Scientist: The target is small ribosomal subunit protein bS6 from an Omnitrophica bacterium, possibly a single domain of it: MKKYEAMFIVKPDMGKDELKKTEDSIGETITKNKGKVEKCEQWGRRRLAYPIKRYMDGEYYLYEFEIEPGSISSITSSYKLNENILRVLVIAREG

The starting binder is this nanobody, numbered sequentially along its chain: QVQLVESGGGSVQPGGSLRLSCVVSGYTFSLVYIGWFRQVPGKGLEWVSGIDVGVGLTYYADSVKGRFTISQDNAKNTVYLQMNSLKPEDTAMYYCAATENQIVVVDLLDYWGKGTQVTVSS

The two are predicted to dock like this:
């Protein structure tokens, strides 16, 4: 188990139900791969320095979690397939 | 094809400062993340700092927080690493690296520079 943080940028135009499904999917992908979510923090809507998939804004979520390092490729492959996730940046934490 | 060229390395005394540059050329409007790494001969590669180009967020390893500052100048296609309060432990070959993937794992970057040597000694 190793500690990670990841910044997710999701589409800003989703209705409440679609947004909740996206948030749930982010966390469920981690737990499905035997990880543990330590923290989820909404950073709100922010303007992007350049468009991502034609969106000029994104909704920002910071996740802190623990997972086996070998599972990182599995979760990132899953996030790549989610059309509502514009970007993910995963960083290993020291510790 | 993206190319990265580091510069700004050199020798300084402990407590000194250096600014590294990473100049990006080629097809670059799609870069997502640029990071700095360092390596001491015979040791593994250590992540130092990075910048999320699209959103401007900066990240630092605990060993360099408060001493190093990463920044970008998009007009010059350059990312800088300002290194202050340098210690002998900061002696290493410093590399910049980057990726175009929107799903970024900092340990798995696609493009790498050749490196610039930083030496901190009396």
């Amino acid at each position: 188990m190793k500690k990670y943080e990841a910044m997710f940028i999701v589409k800003p135009d989703m209705g409440k139900d679609e947004l909740k499904k996206t948030e749930d999917s982010i966390g469920e992908t981690i737990t499905k791969n035997k990880g543990k979510v330590e923290k989820c923090e909404q950073w709100g809507r922010r303007r992007l320095a350049y468009p991502i998939k034609r969106y000029m804004d994104g909704e920002y979520y910071l996740y802190e979690f623990e997972i086996e390092p070998g599972s990182i490729s599995s979760i990132t492959s899953s996030y790549k397939l989610n059309e509502n996730i514009l970007r993910v940046l995963v960083i290993a934490r020291e510790g | 094809q993206v190319q990265l060229v580091e510069s700004g390395g050199g020798s300084v005394q402990p407590g000194g400062s250096l600014r590294l540059s990473c100049v990006v050329s080629g097809y670059t409007f799609s870069l997502v993340y640029i990071g700095w790494f360092r390596q001491v001969p015979g040791k593994g590669l250590e992540w130092v700092s990075g910048i999320d180009v699209g959103v401007g967020l900066t990240y630092y390893a605990d060993s360099v927080k408060g001493r190093f500052t990463i920044s970008q100048d998009n007009a010059k296609n350059t990312v800088y690493l300002q290194m202050n309060s340098l210690k002998p432990e900061d002696t290493a070959m410093y590399y910049c690296a980057a990726t175009e993937n929107q799903i970024v794992v900092v340990d798995l970057l696609d493009y790498w520079g050749k490196g610039t040597q930083v030496t901190v000694s009396s």

How does it sit on the target?

Colleague: The predictions give it no reliable placement, so its contacts are unknown. Every structure and binding outcome we discuss is computed, not measured.

Scientist: Then it is our incumbent, the best design so far. What is the net effect of changing its CDR2 valine 55 to glutamate?

Colleague: A predicted net loss in binding. The mutant has no settled pose either, so contacts can't explain why.

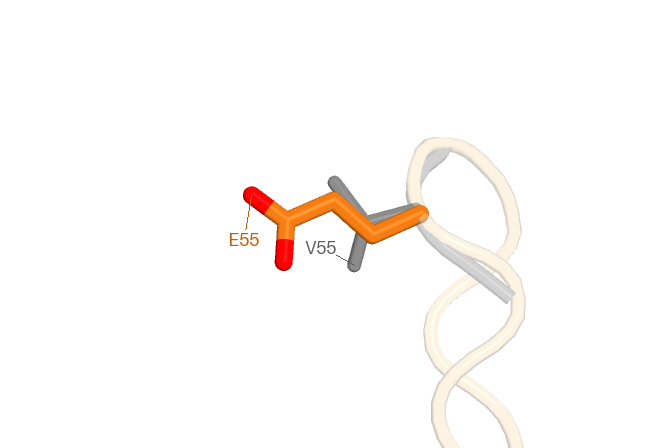
Valine 55 to glutamate, with the old side chain gray and the new one orange; target residues, blue in close-ups, are too distant to appear here. In every panel, a dashed line is a polar contact in that particular model; the text follows the consensus of the predictions, so the two can differ.

Scientist: With CDR2 glycine 54 to arginine, does the nanobody bind more tightly?

Colleague: No, predicted binding is weaker. A long, positive side chain may be unwelcome here, though the placement remains uncertain.

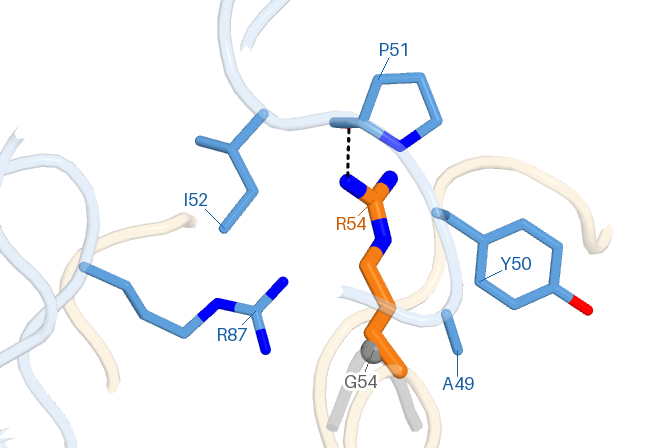
Glycine 54 to arginine, with target Ala49, Tyr50, Ile52 and Arg87.

Scientist: Does glycine 54 to tyrosine, together with CDR3 isoleucine 103 to leucine, favour binding?

Colleague: The pair is predicted to disfavour it. There is no dependable pose, and I can't separate their effects.

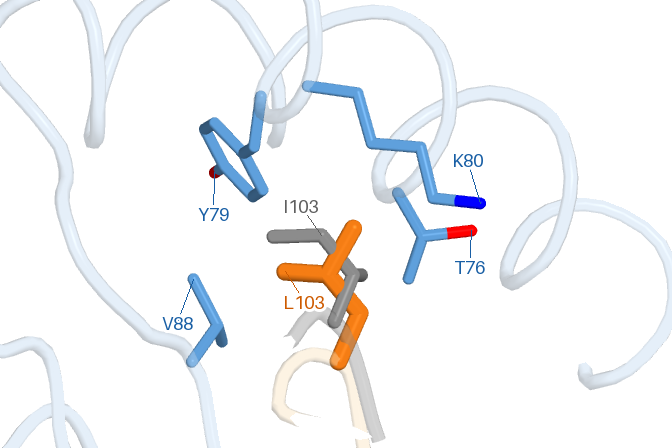
Isoleucine 103 to leucine, with target Thr76, Tyr79, Lys80 and Val88.

Scientist: Is the mutant with CDR2 tyrosine 59 to tryptophan a stronger binder?

Colleague: No, it should bind about as well. The larger ring leaves the placement unresolved.

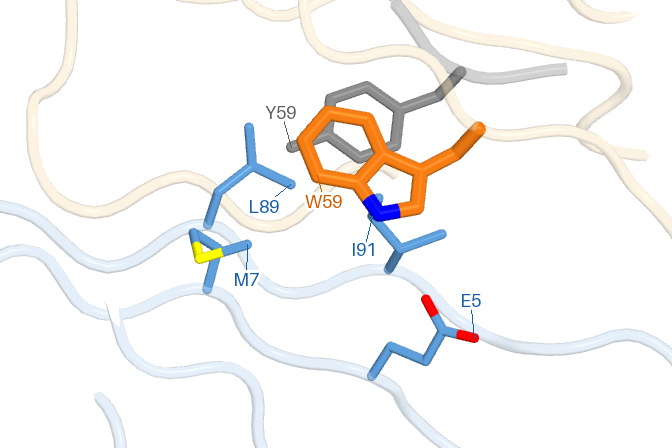
Tyrosine 59 to tryptophan, with target Glu5, Met7, Leu89 and Ile91.

Scientist: Might CDR3 glutamine 102 to phenylalanine make it bind more poorly?

Colleague: Yes, poorer binding is expected. Losing a hydrogen-bonding amide could matter, but no trustworthy pose supports that guess.

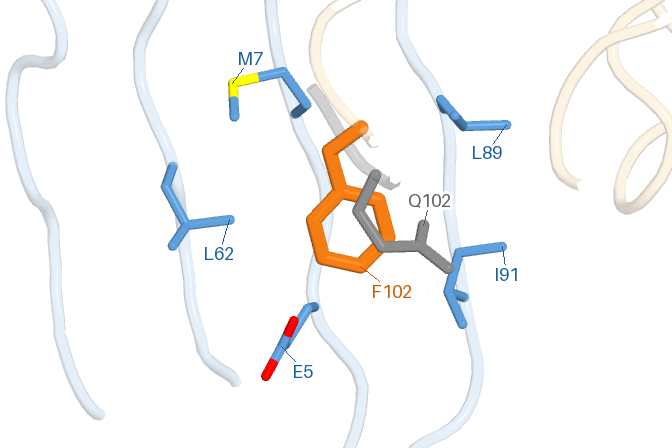
Glutamine 102 to phenylalanine, with target Met7, Leu89 and Ile91.

Scientist: Tell me plainly whether CDR1 leucine 31 to methionine, plus valine 55 to arginine, helps or harms.

Colleague: It harms predicted binding, and the mutant still lacks a clear pose. Both mutants with a charge at 55 fare worse, but methionine could be responsible here.

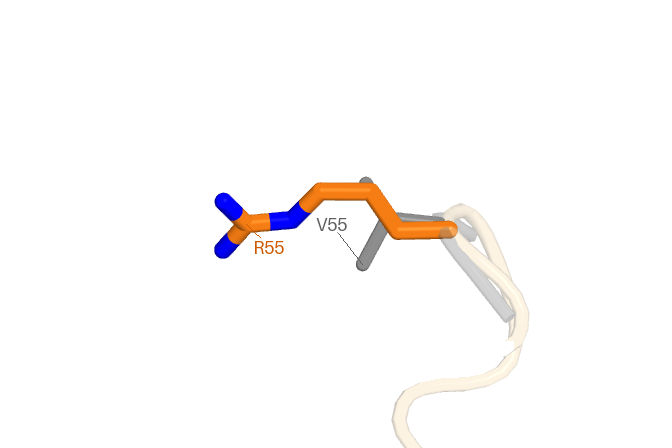
Valine 55 to arginine, with no target residue close enough to draw.

Scientist: What is the net effect of CDR1 tyrosine 33 to threonine?

Colleague: A computed loss. Threonine offers less packing surface than the ring, although I have no reliable contacts to compare.

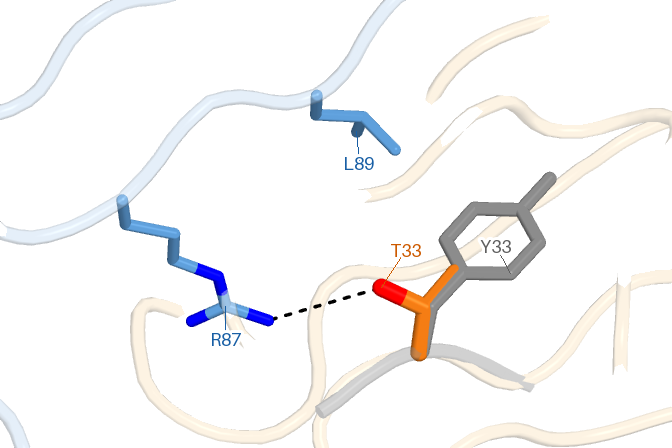
Tyrosine 33 to threonine, with target Arg87 and Leu89.

Scientist: Does tyrosine 59 to leucine give tighter binding?

Colleague: No, predicted binding is essentially unchanged and the pose stays uncertain. Alongside the tryptophan result, that suggests a tolerant position.

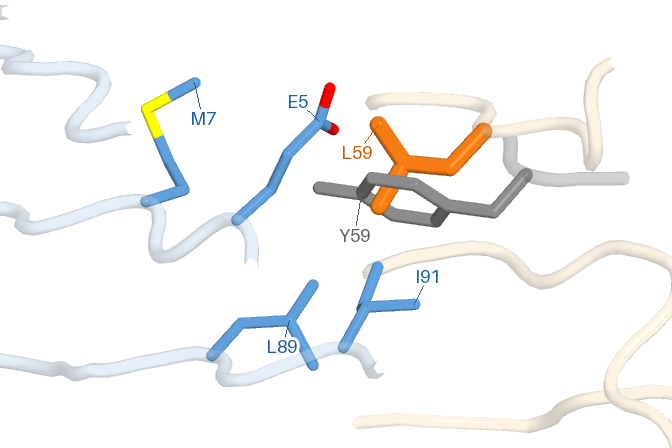
Tyrosine 59 to leucine, with target Glu5, Met7, Leu89 and Ile91.

Scientist: Comment on isoleucine 103 to tryptophan.

Colleague: It disfavours binding in the model. The ring may be too bulky, but again there is no firm placement.

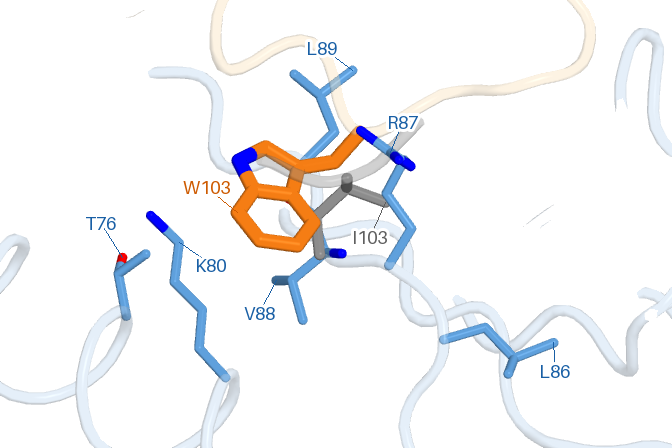
Isoleucine 103 to tryptophan, with target Thr76, Lys80 and Val88.

Scientist: Does CDR3 leucine 108 to aspartate make a stronger binder?

Colleague: Yes, it is predicted to be stronger, and becomes the incumbent. The nanobody now takes a defined pose, with CDR3 along a target strand. Asp108 itself makes no consistent target contact, so the effect may be indirect, perhaps through the loop's shape.

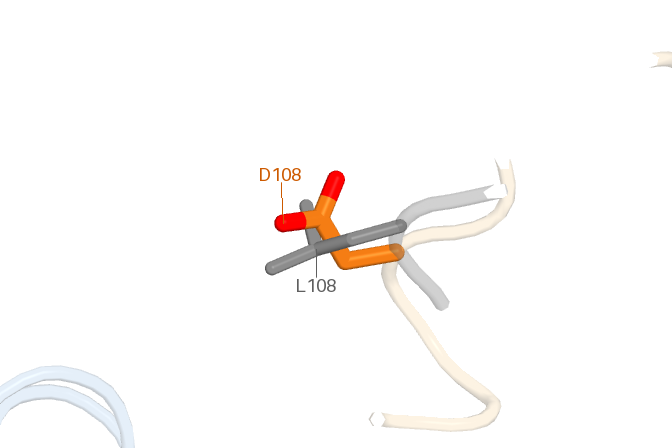
Leucine 108 to aspartate, with no target residue close enough to draw.

Scientist: In that pose, CDR3 Val106 forms a backbone hydrogen bond with target Val90 and rests against Ile91. Might valine 106 to leucine bind more poorly?

Colleague: Yes, poorer binding is expected, and the pose becomes uncertain. Valine branches next to the backbone, which suits an extended strand; leucine probably supports that shape less well.

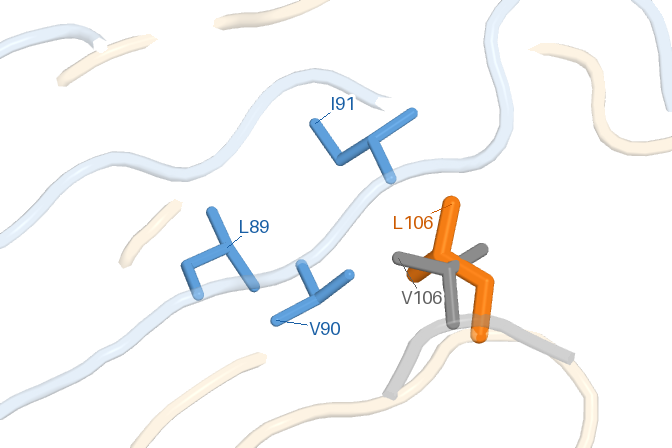
Valine 106 to leucine, with target Leu89, Val90 and Ile91.

Scientist: Nearby, the binder's Val104 pairs its backbone with target Val88 and Val90 and leans on Leu89. Does valine 104 to proline help or harm?

Colleague: It harms predicted binding greatly, and no reliable pose remains. Proline has no backbone NH to donate and fits strands poorly, so it likely breaks the pairing.

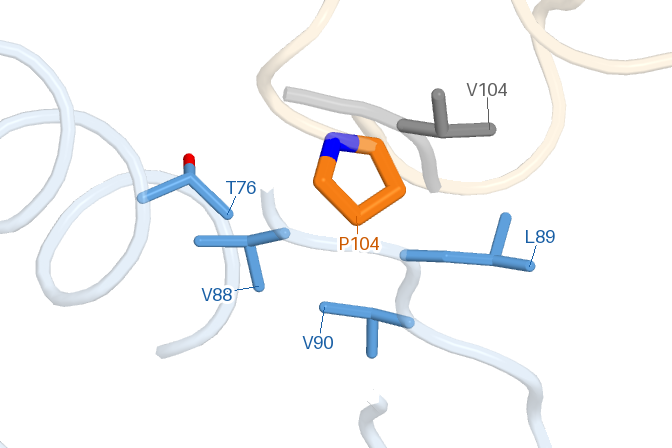
Valine 104 to proline, with target Val88, Leu89 and Val90.

Scientist: In CDR2, Asp52 lies against target Arg87 in a salt bridge, while Tyr59 covers target Leu89 and Ile91. What is the net effect of aspartate 52 to phenylalanine with tyrosine 59 to arginine?

Colleague: No net effect is predicted, so the incumbent stays. Phe52 contacts target Ile9 and Leu89 instead, and Arg59 forms a salt bridge with target Glu5 while still touching Ile91. The gains and losses may cancel.

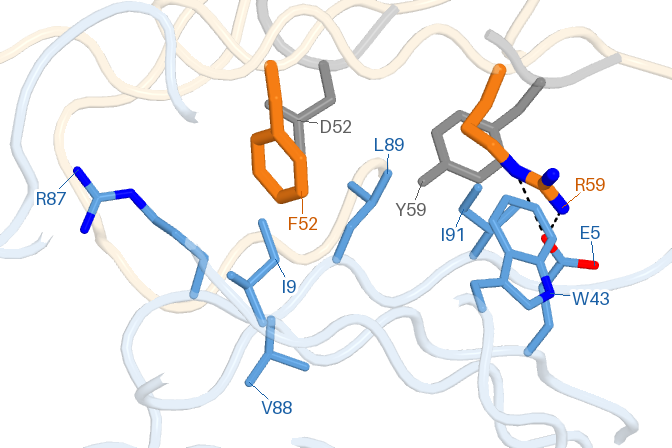
Aspartate 52 to phenylalanine and tyrosine 59 to arginine, with target Glu5, Ile9, Arg87, Leu89 and Ile91.

Scientist: The binder's Val55 sits against target Ile9, Leu48 and Tyr60. Does valine 55 to threonine bind more tightly?

Colleague: Yes, far more tightly by prediction, making it the incumbent. Yet Thr55 keeps only Tyr60. The binder also loses Asp52's packing against Arg87, Leu57's contact with Met7 and Asp62's salt bridge to Arg93. The contacts don't explain the gain; perhaps the site suits valine's compact shape with a little polarity.

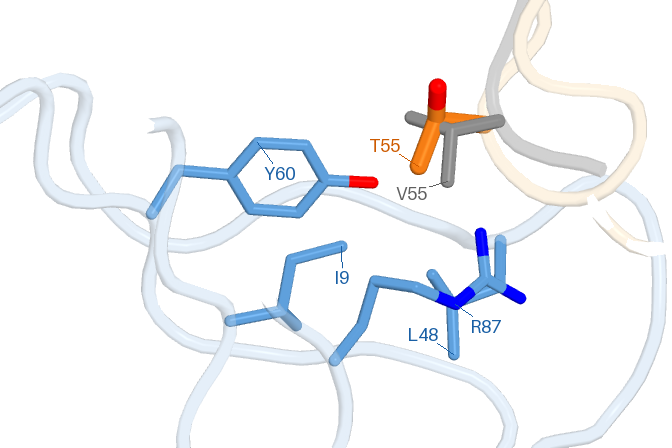
Valine 55 to threonine, with target Ile9, Leu48 and Tyr60.

Scientist: The binder's Gly54 makes a backbone hydrogen bond with target Ala49. Does glycine 54 to aspartate favour binding?

Colleague: It does in the predictions, and is carried forward. Asp54 bonds through its backbone to Ala49 and Tyr50, nestles against Tyr50 and Ile52 in that target loop, and forms a salt bridge with Arg87. Elsewhere, the binder's Thr55 regains Ile9, Leu57 regains Met7, and framework Asn74 hydrogen-bonds to Tyr50. Charge pairing with Arg87 plausibly explains why aspartate gains where arginine loses.

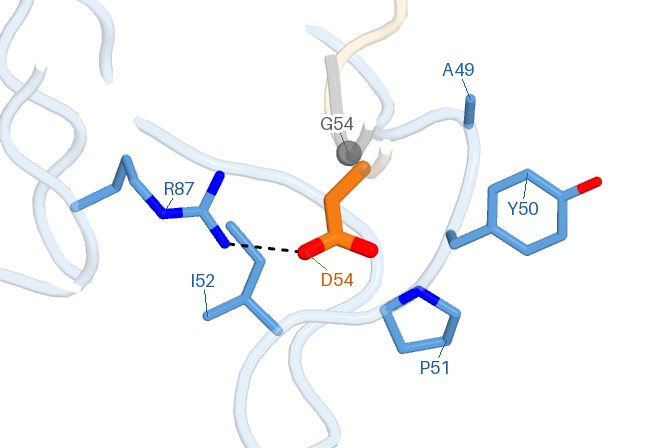
Glycine 54 to aspartate, with target Ala49, Tyr50, Ile52 and Arg87.

Scientist: CDR3 Val105 touches Ile72 in a target helix. Is the valine 105 to leucine mutant a stronger binder?

Colleague: No, it is predicted to be much weaker, with no dependable pose. As at 106, leucine may suit the strand less well, or its longer reach may crowd the helix.

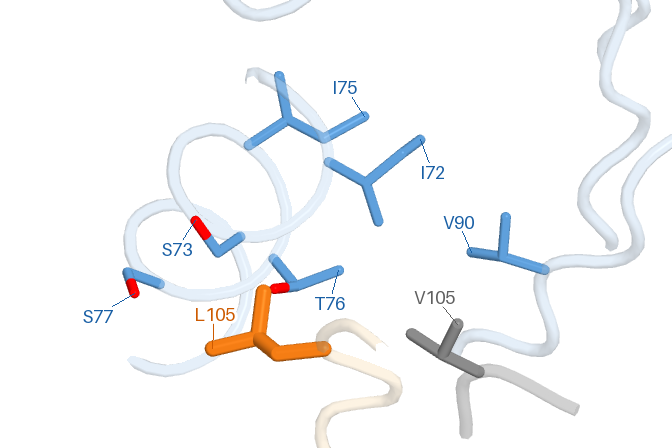
Valine 105 to leucine, with target Ile72, Thr76 and Val90.

Scientist: Back to Val104, with its backbone pairing and its contact with target Leu89. Might valine 104 to tryptophan bind more poorly?

Colleague: Yes, far poorer binding is expected, and the placement turns uncertain. Unlike proline, tryptophan keeps the backbone NH, so I infer that this position also needs a compact side chain.

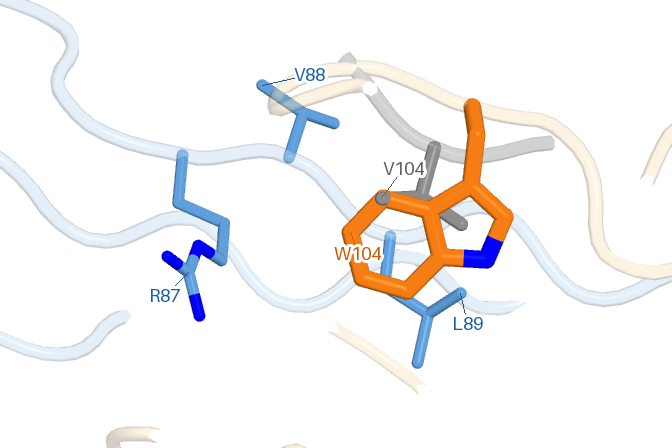
Valine 104 to tryptophan, with target Arg87, Val88 and Leu89.

Scientist: CDR2 Val53 only grazes target Tyr50, and CDR3 Asn101 just brushes target Lys80. Does valine 53 to leucine with asparagine 101 to aspartate help or harm?

Colleague: It helps predicted binding, and both replacements join the incumbent. Leu53 still hardly reaches Tyr50, while Asp101 forms a salt bridge with Lys80. That bridge is a plausible contributor, but neither replacement is tested alone.

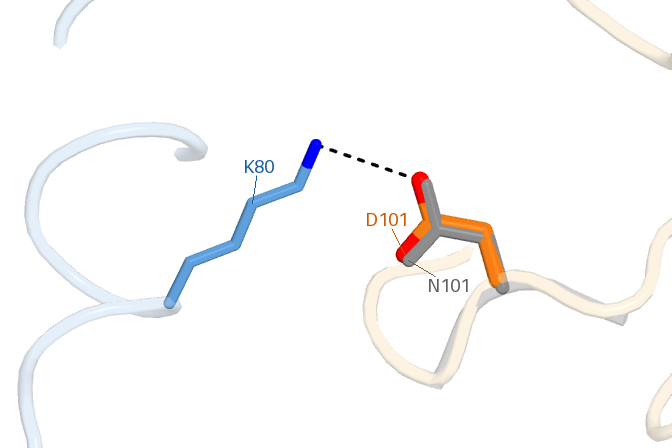
Asparagine 101 to aspartate, with target Lys80.

Scientist: The binder's Thr55 now rests on target Ile9 and Tyr60. What is the net effect of threonine 55 to asparagine?

Colleague: A predicted net loss, so threonine stays. Asn55 hydrogen-bonds to Tyr60 but gives up that packing, while the binder's Asp54 loses Ile52 and Leu57 loses Met7. Polarity alone seems insufficient; threonine's branched shape probably matters too.

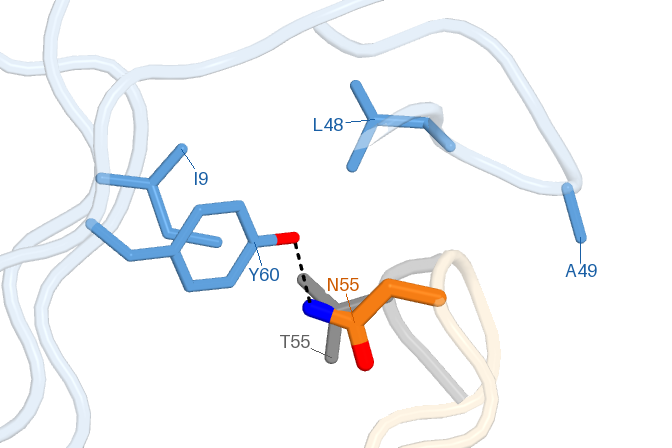
Threonine 55 to asparagine, with target Ile9, Leu48 and Tyr60.

Scientist: Which design comes out best overall?

Colleague: The one carrying Leu53, Asp54, Thr55, Asp101 and Asp108. It has a confidently modelled interface and is predicted to bind far better than the start: QVQLVESGGGSVQPGGSLRLSCVVSGYTFSLVYIGWFRQVPGKGLEWVSGIDLDTGLTYYADSVKGRFTISQDNAKNTVYLQMNSLKPEDTAMYYCAATEDQIVVVDDLDYWGKGTQVTVSS

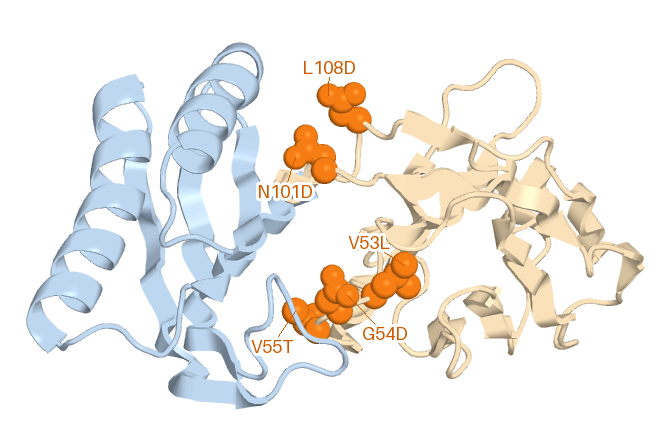
The whole final complex, with the target pale blue, the binder pale orange and side chains that differ from the start as orange spheres.

Scientist: So what does this target want from a binder?

Colleague: The predictions favour a CDR3 that pairs as a strand with target Val88 and Val90, through the backbones of binder residues 102, 104 and 106. Valines suit 104 through 106, and Ile103 fits against target Thr76, Tyr79, Lys80 and Val88. The binder's Tyr33, Trp47 and Tyr59 cover hydrophobic Leu89 and Ile91 on the target, though 59 appears tolerant.

Around that core, they favour acidic side chains facing the target's positive charges: Asp52 and Asp54 at Arg87, and Asp101 at Lys80. Small, branched threonine suits 55, against target Ile9 and Tyr60, and aspartate is preferred to leucine at 108 despite making no lasting contact.

They argue against proline or tryptophan at 104, leucine at 105 or 106, and asparagine at 55. On less certain poses, they also discourage arginine at 54, glutamate at 55, threonine at 33, phenylalanine at 102 and tryptophan at 103.